The target was the heat shock protein HslJ from Erwiniaceae, possibly just one domain of it. The site spanned several strands and neighboring loops, mixing hydrophobic side chains with arginines.

Target sequence: MKRTLAVLTAAMVLGGCSSAAQHDAQASLANRNFVLTTVDGQSISAPQGMKPGINFSDEMRVTGVMCNRFFGQGTLKDNVLSVPQMASTRMMCSDPKLNQWEMAIGKMLTAGATVKLEQNTLTLTGAGHSLVYRAQ

Starting binder, a 120-residue nanobody: DVQLVESGGGLVQAGGSLGLSCAASGTTSNIFLAGWYRQAPGKQREMVATSDDDGNTLYADSAKGRFTISRDNAKNTVYLQMNSLKPEDTAVYYCNYVKDRPGRGFAKYWGQGTQVTVSS

Modelled complex:
Amino acid sequence: MKRTLAVLTAAMVLGGCSSAAQHDAQASLANRNFVLTTVDGQSISAPQGMKPGINFSDEMRVTGVMCNRFFGQGTLKDNVLSVPQMASTRMMCSDPKLNQWEMAIGKMLTAGATVKLEQNTLTLTGAGHSLVYRAQ
Amino acid sequence: DVQLVESGGGLVQAGGSLGLSCAASGTTSNIFLAGWYRQAPGKQREMVATSDDDGNTLYADSAKGRFTISRDNAKNTVYLQMNSLKPEDTAVYYCNYVKDRPGRGFAKYWGQGTQVTVSS
């Protein structure tokens, strides 16, 4: 009488990598404070007493500061961070560089910025700008 | 909704001091930012100071070293102590709250404004 063949069941890894990677990217950003270090390839020195930066909640609520505080509900999808209804405080910025950086982050986040996170280095790229942050 | 009522404005001579307060009532949970803005005639409204829910403050350069924002969360009140006032500080001062509404984004609330006039 024939022996019953043991069928090796190969576990199929079904496509879900983009959803799992997206969740991992959000978790890697969440509850970390990122301090701005580079704008468009140029290292910056924070103006007197200023720490331009960005941070994220577990639900991708984005908050940060350049000259003004900015804040909004973000969405991270396919490594693109979007904050289409981003708001900010409204003060006169005496430092022209802070005005430029504020315009850059505003354009990037409303249009969508590509996110690259390598351990402690966060890079945002979009709308013709590149911003590099370091985790604290 | 949140309702905001400013008080403490008035006329003061240059070099003097004023304290502003803003009492909030209504649904005052989840206040992310509390702040003060001002608008001089013919100018846009601008931020003077903000305080977030962790107590971190941000000041306009024109206010640094002279103005102090503080919050009393138990009383739902935000204060602005203004010292060493200058004629350039003459404006209508507005209280602002930014409320975090989970799942619905941020909402902004404004008071009616209080006039501050600094004479030379």

Nothing here rests on measurement; every structure and outcome was predicted. Numbering runs sequentially along each chain, without an antibody scheme.

At the start, binder residues F32 and L33 in CDR1 and V98 and F106 in CDR3 surrounded target F71. The binder's D52 in CDR2 and D100 in CDR3 formed salt bridges with target R69 and R61, respectively, while its framework met the target loop carrying T89 and M91.

## Mutant 1

The first mutant swapped T to Y at position 57 and F to M at position 106. T57 had grazed target R69, while F106 had rested against target R61, F71 and G72. Predicted affinity decreased relative to the starting design. No reliable binding pose emerged, and neither swap could be blamed alone.

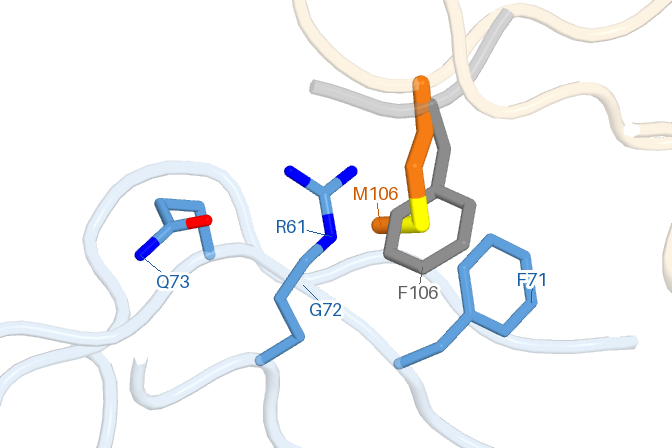
F to M at position 106 is overlaid on the earlier pose, with the old side chain gray, the new one orange, and target R61, F71, G72 and Q73 blue. Dashes in these pictures mark polar contacts in a single prediction; the discussion ignores those that don't recur across predictions.

## Mutant 2

Next came D to F at position 100 and G to P at position 105. D100 had paired with target R61, which G105 only brushed. The swaps weakened predicted binding. The binder could not be placed confidently, though losing the salt bridge was a plausible cost.

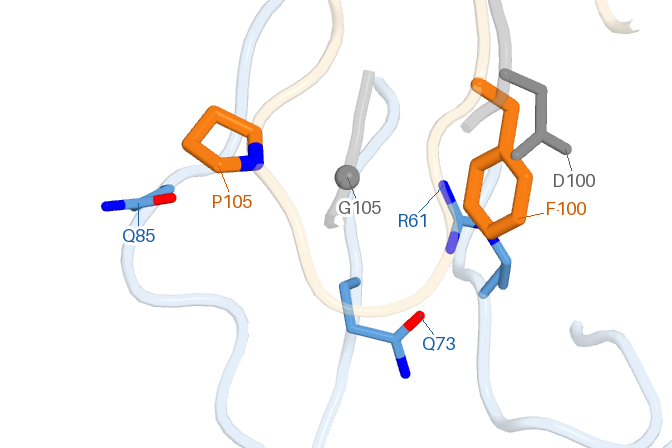
The swaps at 100 and 105 are overlaid on the earlier pose near target R61, Q73 and Q85.

## Mutant 3

L to Y at position 33 replaced a leucine lying against target R69 and F71. This form was predicted to grip the target less tightly. Its pose was uncertain; tyrosine may have been too bulky there.

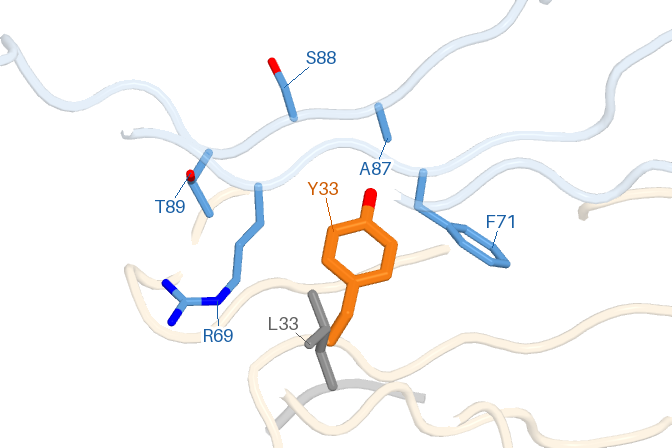
L to Y at position 33 appears with target R69, F71 and T89.

## Mutant 4

F to W at position 106 enlarged the ring that met target R61, F71 and G72. With it installed, the nanobody was expected to be an inferior binder. No dependable pose was found, but aromatic character alone seemed insufficient at this position.

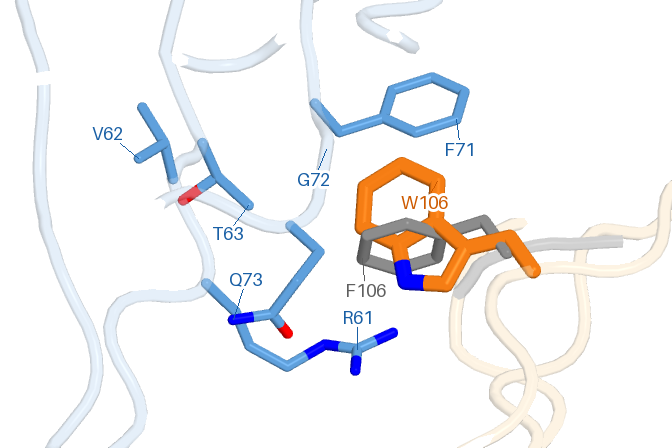
F to W at position 106 is overlaid on the earlier pose beside target R61, T63, F71 and G72.

## Mutant 5

This mutant paired N to Q at position 56 with G to P at position 105. The old residues had only skimmed target R69 and R61, respectively. Computed affinity far exceeded that of the starting design, making this the current lead.

Q56 still skimmed target R69, P105 lightly touched target R61 and Q85, and binder R104 gained a backbone hydrogen bond to target R61. Proline restricts the backbone and may have steadied CDR3, though neither swap was tested alone.

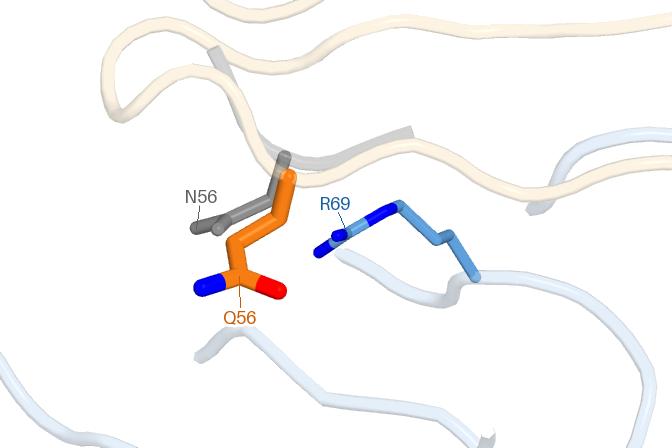
N to Q at position 56 appears beside target R69.

## Mutant 6

Q to N at position 56 came with L to N at position 58. Q56 had grazed target R69, and L58 had leaned on target N68 and M91. The predicted effect was to reduce binding sharply. There was no trustworthy pose to explain why, and either swap could have contributed.

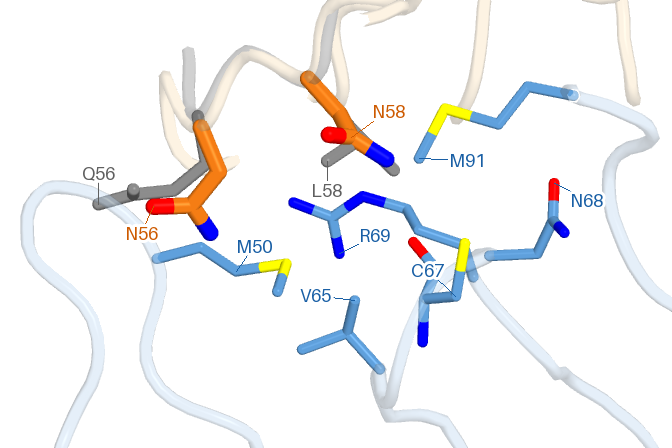
The swaps at 56 and 58 are overlaid on the earlier pose near target N68, R69 and M91.

## Mutant 7

The swaps were R to V at position 104 and P to G at position 105. R104 had made the backbone hydrogen bond to target R61, and P105 had brushed target R61 and Q85. Modelled affinity fell far below the current lead's.

V104 made no lasting contact, and G105 only grazed target R61. Flexible glycine beside a branched valine may have altered the loop's shape.

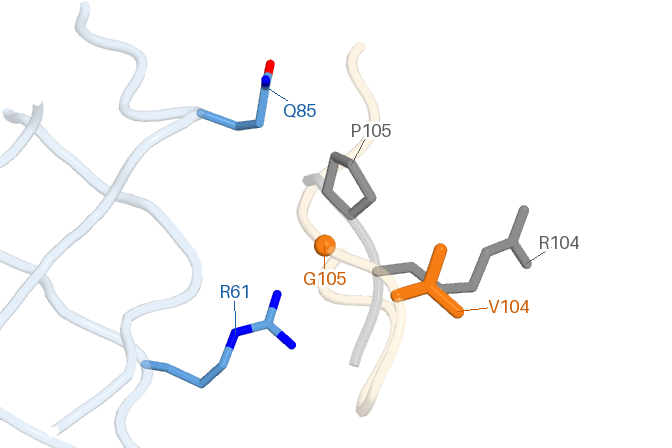
The swaps at 104 and 105 appear with target R61 and Q85.

## Mutant 8

L to Q at position 58 replaced the leucine against target N68 and M91. The swap left predicted binding about unchanged and was not kept.

Q58 still met target M91 and hydrogen-bonded to the backbone of target C67, perhaps offsetting lost packing. The shorter asparagine in mutant 6 may have lacked that reach.

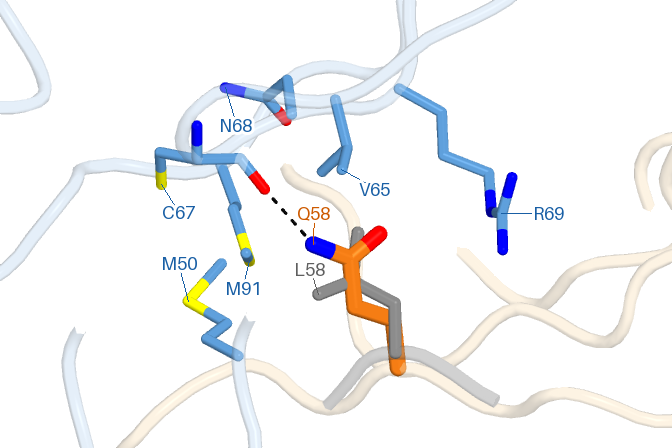
L to Q at position 58 appears with target C67, N68 and M91.

## Mutant 9

D to L at position 52 accompanied Y to W at position 59. D52 had lain against target R69 in a salt bridge, while Y59 had scarcely reached target M91. This form was predicted to grip more tightly and became the current lead.

L52 nestled against target M50 and R69, binder F32 gained contact with R69, and W59 remained marginal. Hydrophobic packing may have more than repaid the lost salt bridge, although a contribution from W59 could not be excluded.

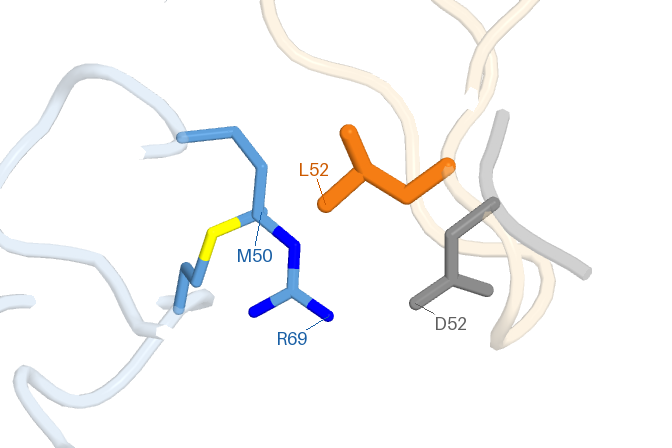
D to L at position 52 appears with target M50 and R69.

## Mutant 10

This mutant swapped P to E at position 102 and P to R at position 105. P102 had had no stable target contact, while P105 had skimmed target R61 and Q85. With both installed, the nanobody was expected to be a far inferior binder.

E102 found no steady partner, and R105 grazed target R61. Binder L52 and Q56 lost their packing against target M50, and binder R104 lost its hydrogen bond. Removing two prolines may have loosened CDR3 and shifted the whole binder.

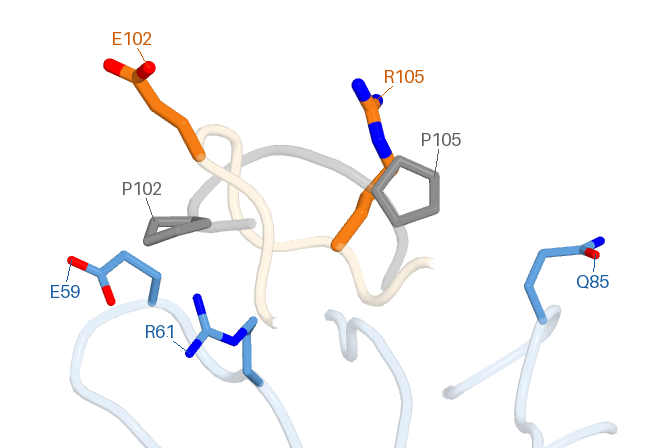
The swaps at 102 and 105 appear with target E59, R61 and Q85.

## Mutant 11

D to F at position 100, now on its own, removed the acid paired with target R61. Computed affinity trailed the current lead's by a wide margin.

F100 lay against R61 but could not balance its charge, and the same contacts from binder L52, Q56 and R104 disappeared. Together with mutant 2, this suggested that the salt bridge helped anchor the interface.

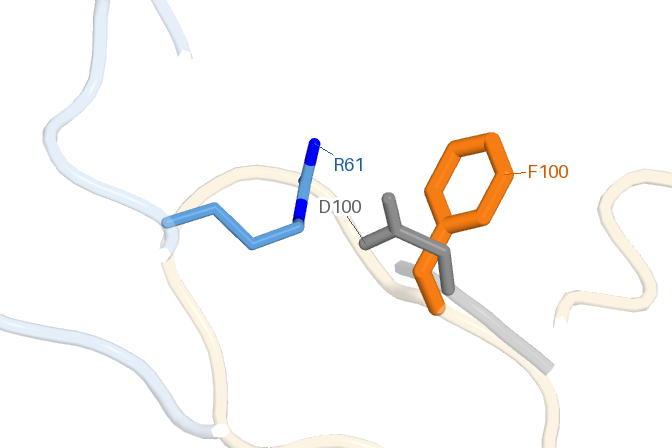
D to F at position 100 appears beside target R61.

## Mutant 12

L to E at position 33 was combined with D to R at position 100. L33 had contacted target R69 and F71, and D100 had paired with target R61. The modelled effect was to reduce binding greatly. No convincing pose emerged, but a charge beside F71 and repulsion from R61 were both plausible penalties.

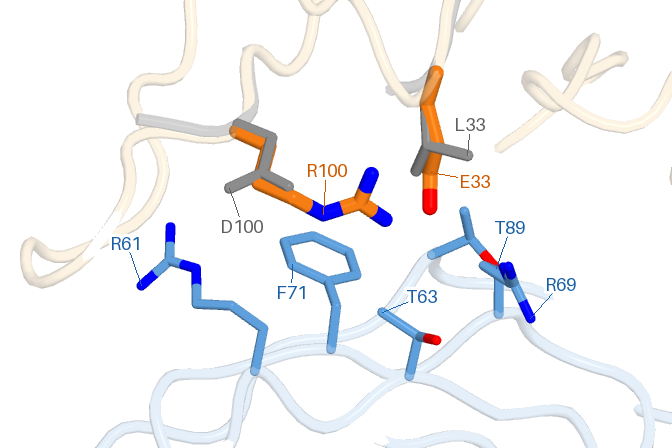
The swaps at 33 and 100 are overlaid on the earlier pose near target R61, R69 and F71.

## Mutant 13

The swaps were F to Y at position 32 and L to I at position 58. In the current lead, F32 touched target T63, R69 and F71, and L58 touched target M50, N68 and R69. Predicted affinity decreased steeply.

Y32 kept only target F71, and I58 shifted to target M91. Binder L33 lost target R69, while binder L52 and Q56 lost target M50. The added hydroxyl, the altered branching or both may have upset a close fit.

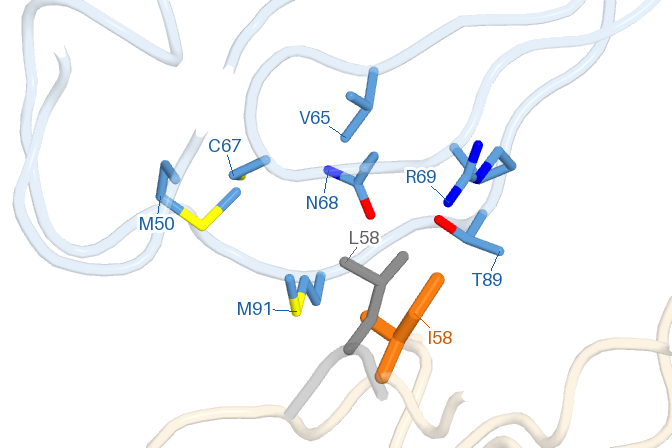
L to I at position 58 appears with target M50, N68, R69 and M91.

## Mutant 14

F to E at position 32 and L to F at position 58 replaced the same two residues, both bordering target R69. The pair greatly weakened predicted binding. Without a reliable pose, burial of a charge at 32 and crowding at 58 remained guesses.

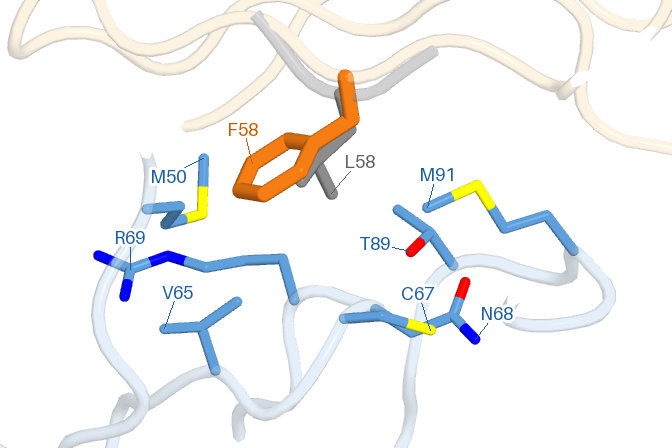
L to F at position 58 is overlaid on the earlier pose near target M50, N68 and R69.

## Mutant 15

R to M at position 104 replaced the residue with a backbone hydrogen bond to target R61. This form was predicted to grip more tightly and became the current lead.

M104 only brushed target R61, but binder D100 and P105 now pressed against it, and P105 also reached target Q73. Removing a positive charge near R61 may have let the loop settle closer. Valine had also removed that charge in mutant 7, so its shape or the accompanying loss of proline probably explained the difference.

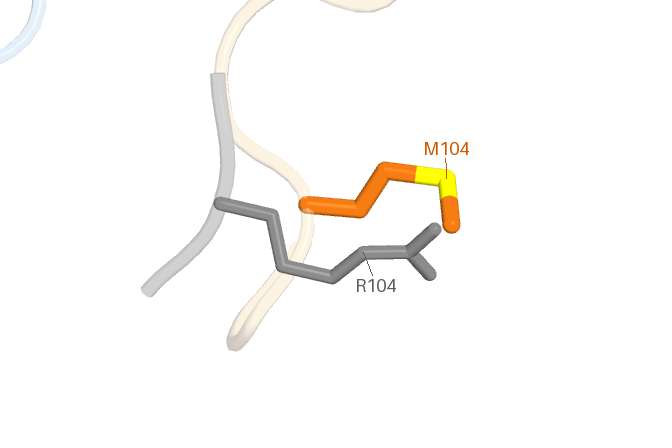
R to M at position 104 is shown, with no target residue close enough to draw.

## What the predictions favored

Mutant 15 was the best design overall, with predicted binding far better than at the start. It carried N to Q at position 56, G to P at 105, D to L at 52, Y to W at 59 and R to M at 104.

Final sequence: DVQLVESGGGLVQAGGSLGLSCAASGTTSNIFLAGWYRQAPGKQREMVATSLDDGQTLWADSAKGRFTISRDNAKNTVYLQMNSLKPEDTAVYYCNYVKDRPGMPFAKYWGQGTQVTVSS

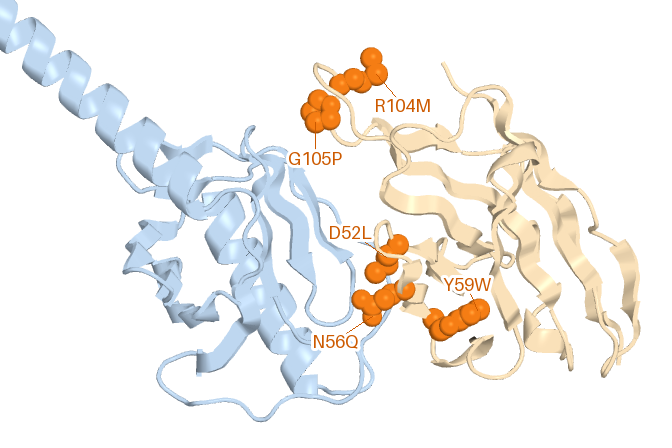
The final complex shows the target in pale blue and the binder in pale orange, with side chains changed from the start as orange spheres.

The predictions favored a snug hydrophobic rim around target F71, including binder F32, L33, V98 and F106, with leucines at 52 and 58 against target M50 and R69. Glutamine was tolerated at 58. Binder M47 and D61 held the target loop from T89 to S94 but were never varied, and Q56 and W59 were never tested alone.

The two target arginines appeared to want different partners. R61 favored an acid at binder position 100, in a loop with proline at 105 and methionine rather than arginine at 104. R69 accepted hydrophobic packing from position 52, with binder D53 supplying a salt bridge in the final model.

The predictions argued against larger side chains at 33 and 106 and against losing the acid at 100. Less directly, because the evidence came from paired swaps, they disfavored replacing F32, placing acids beside target F71 and removing the CDR3 prolines.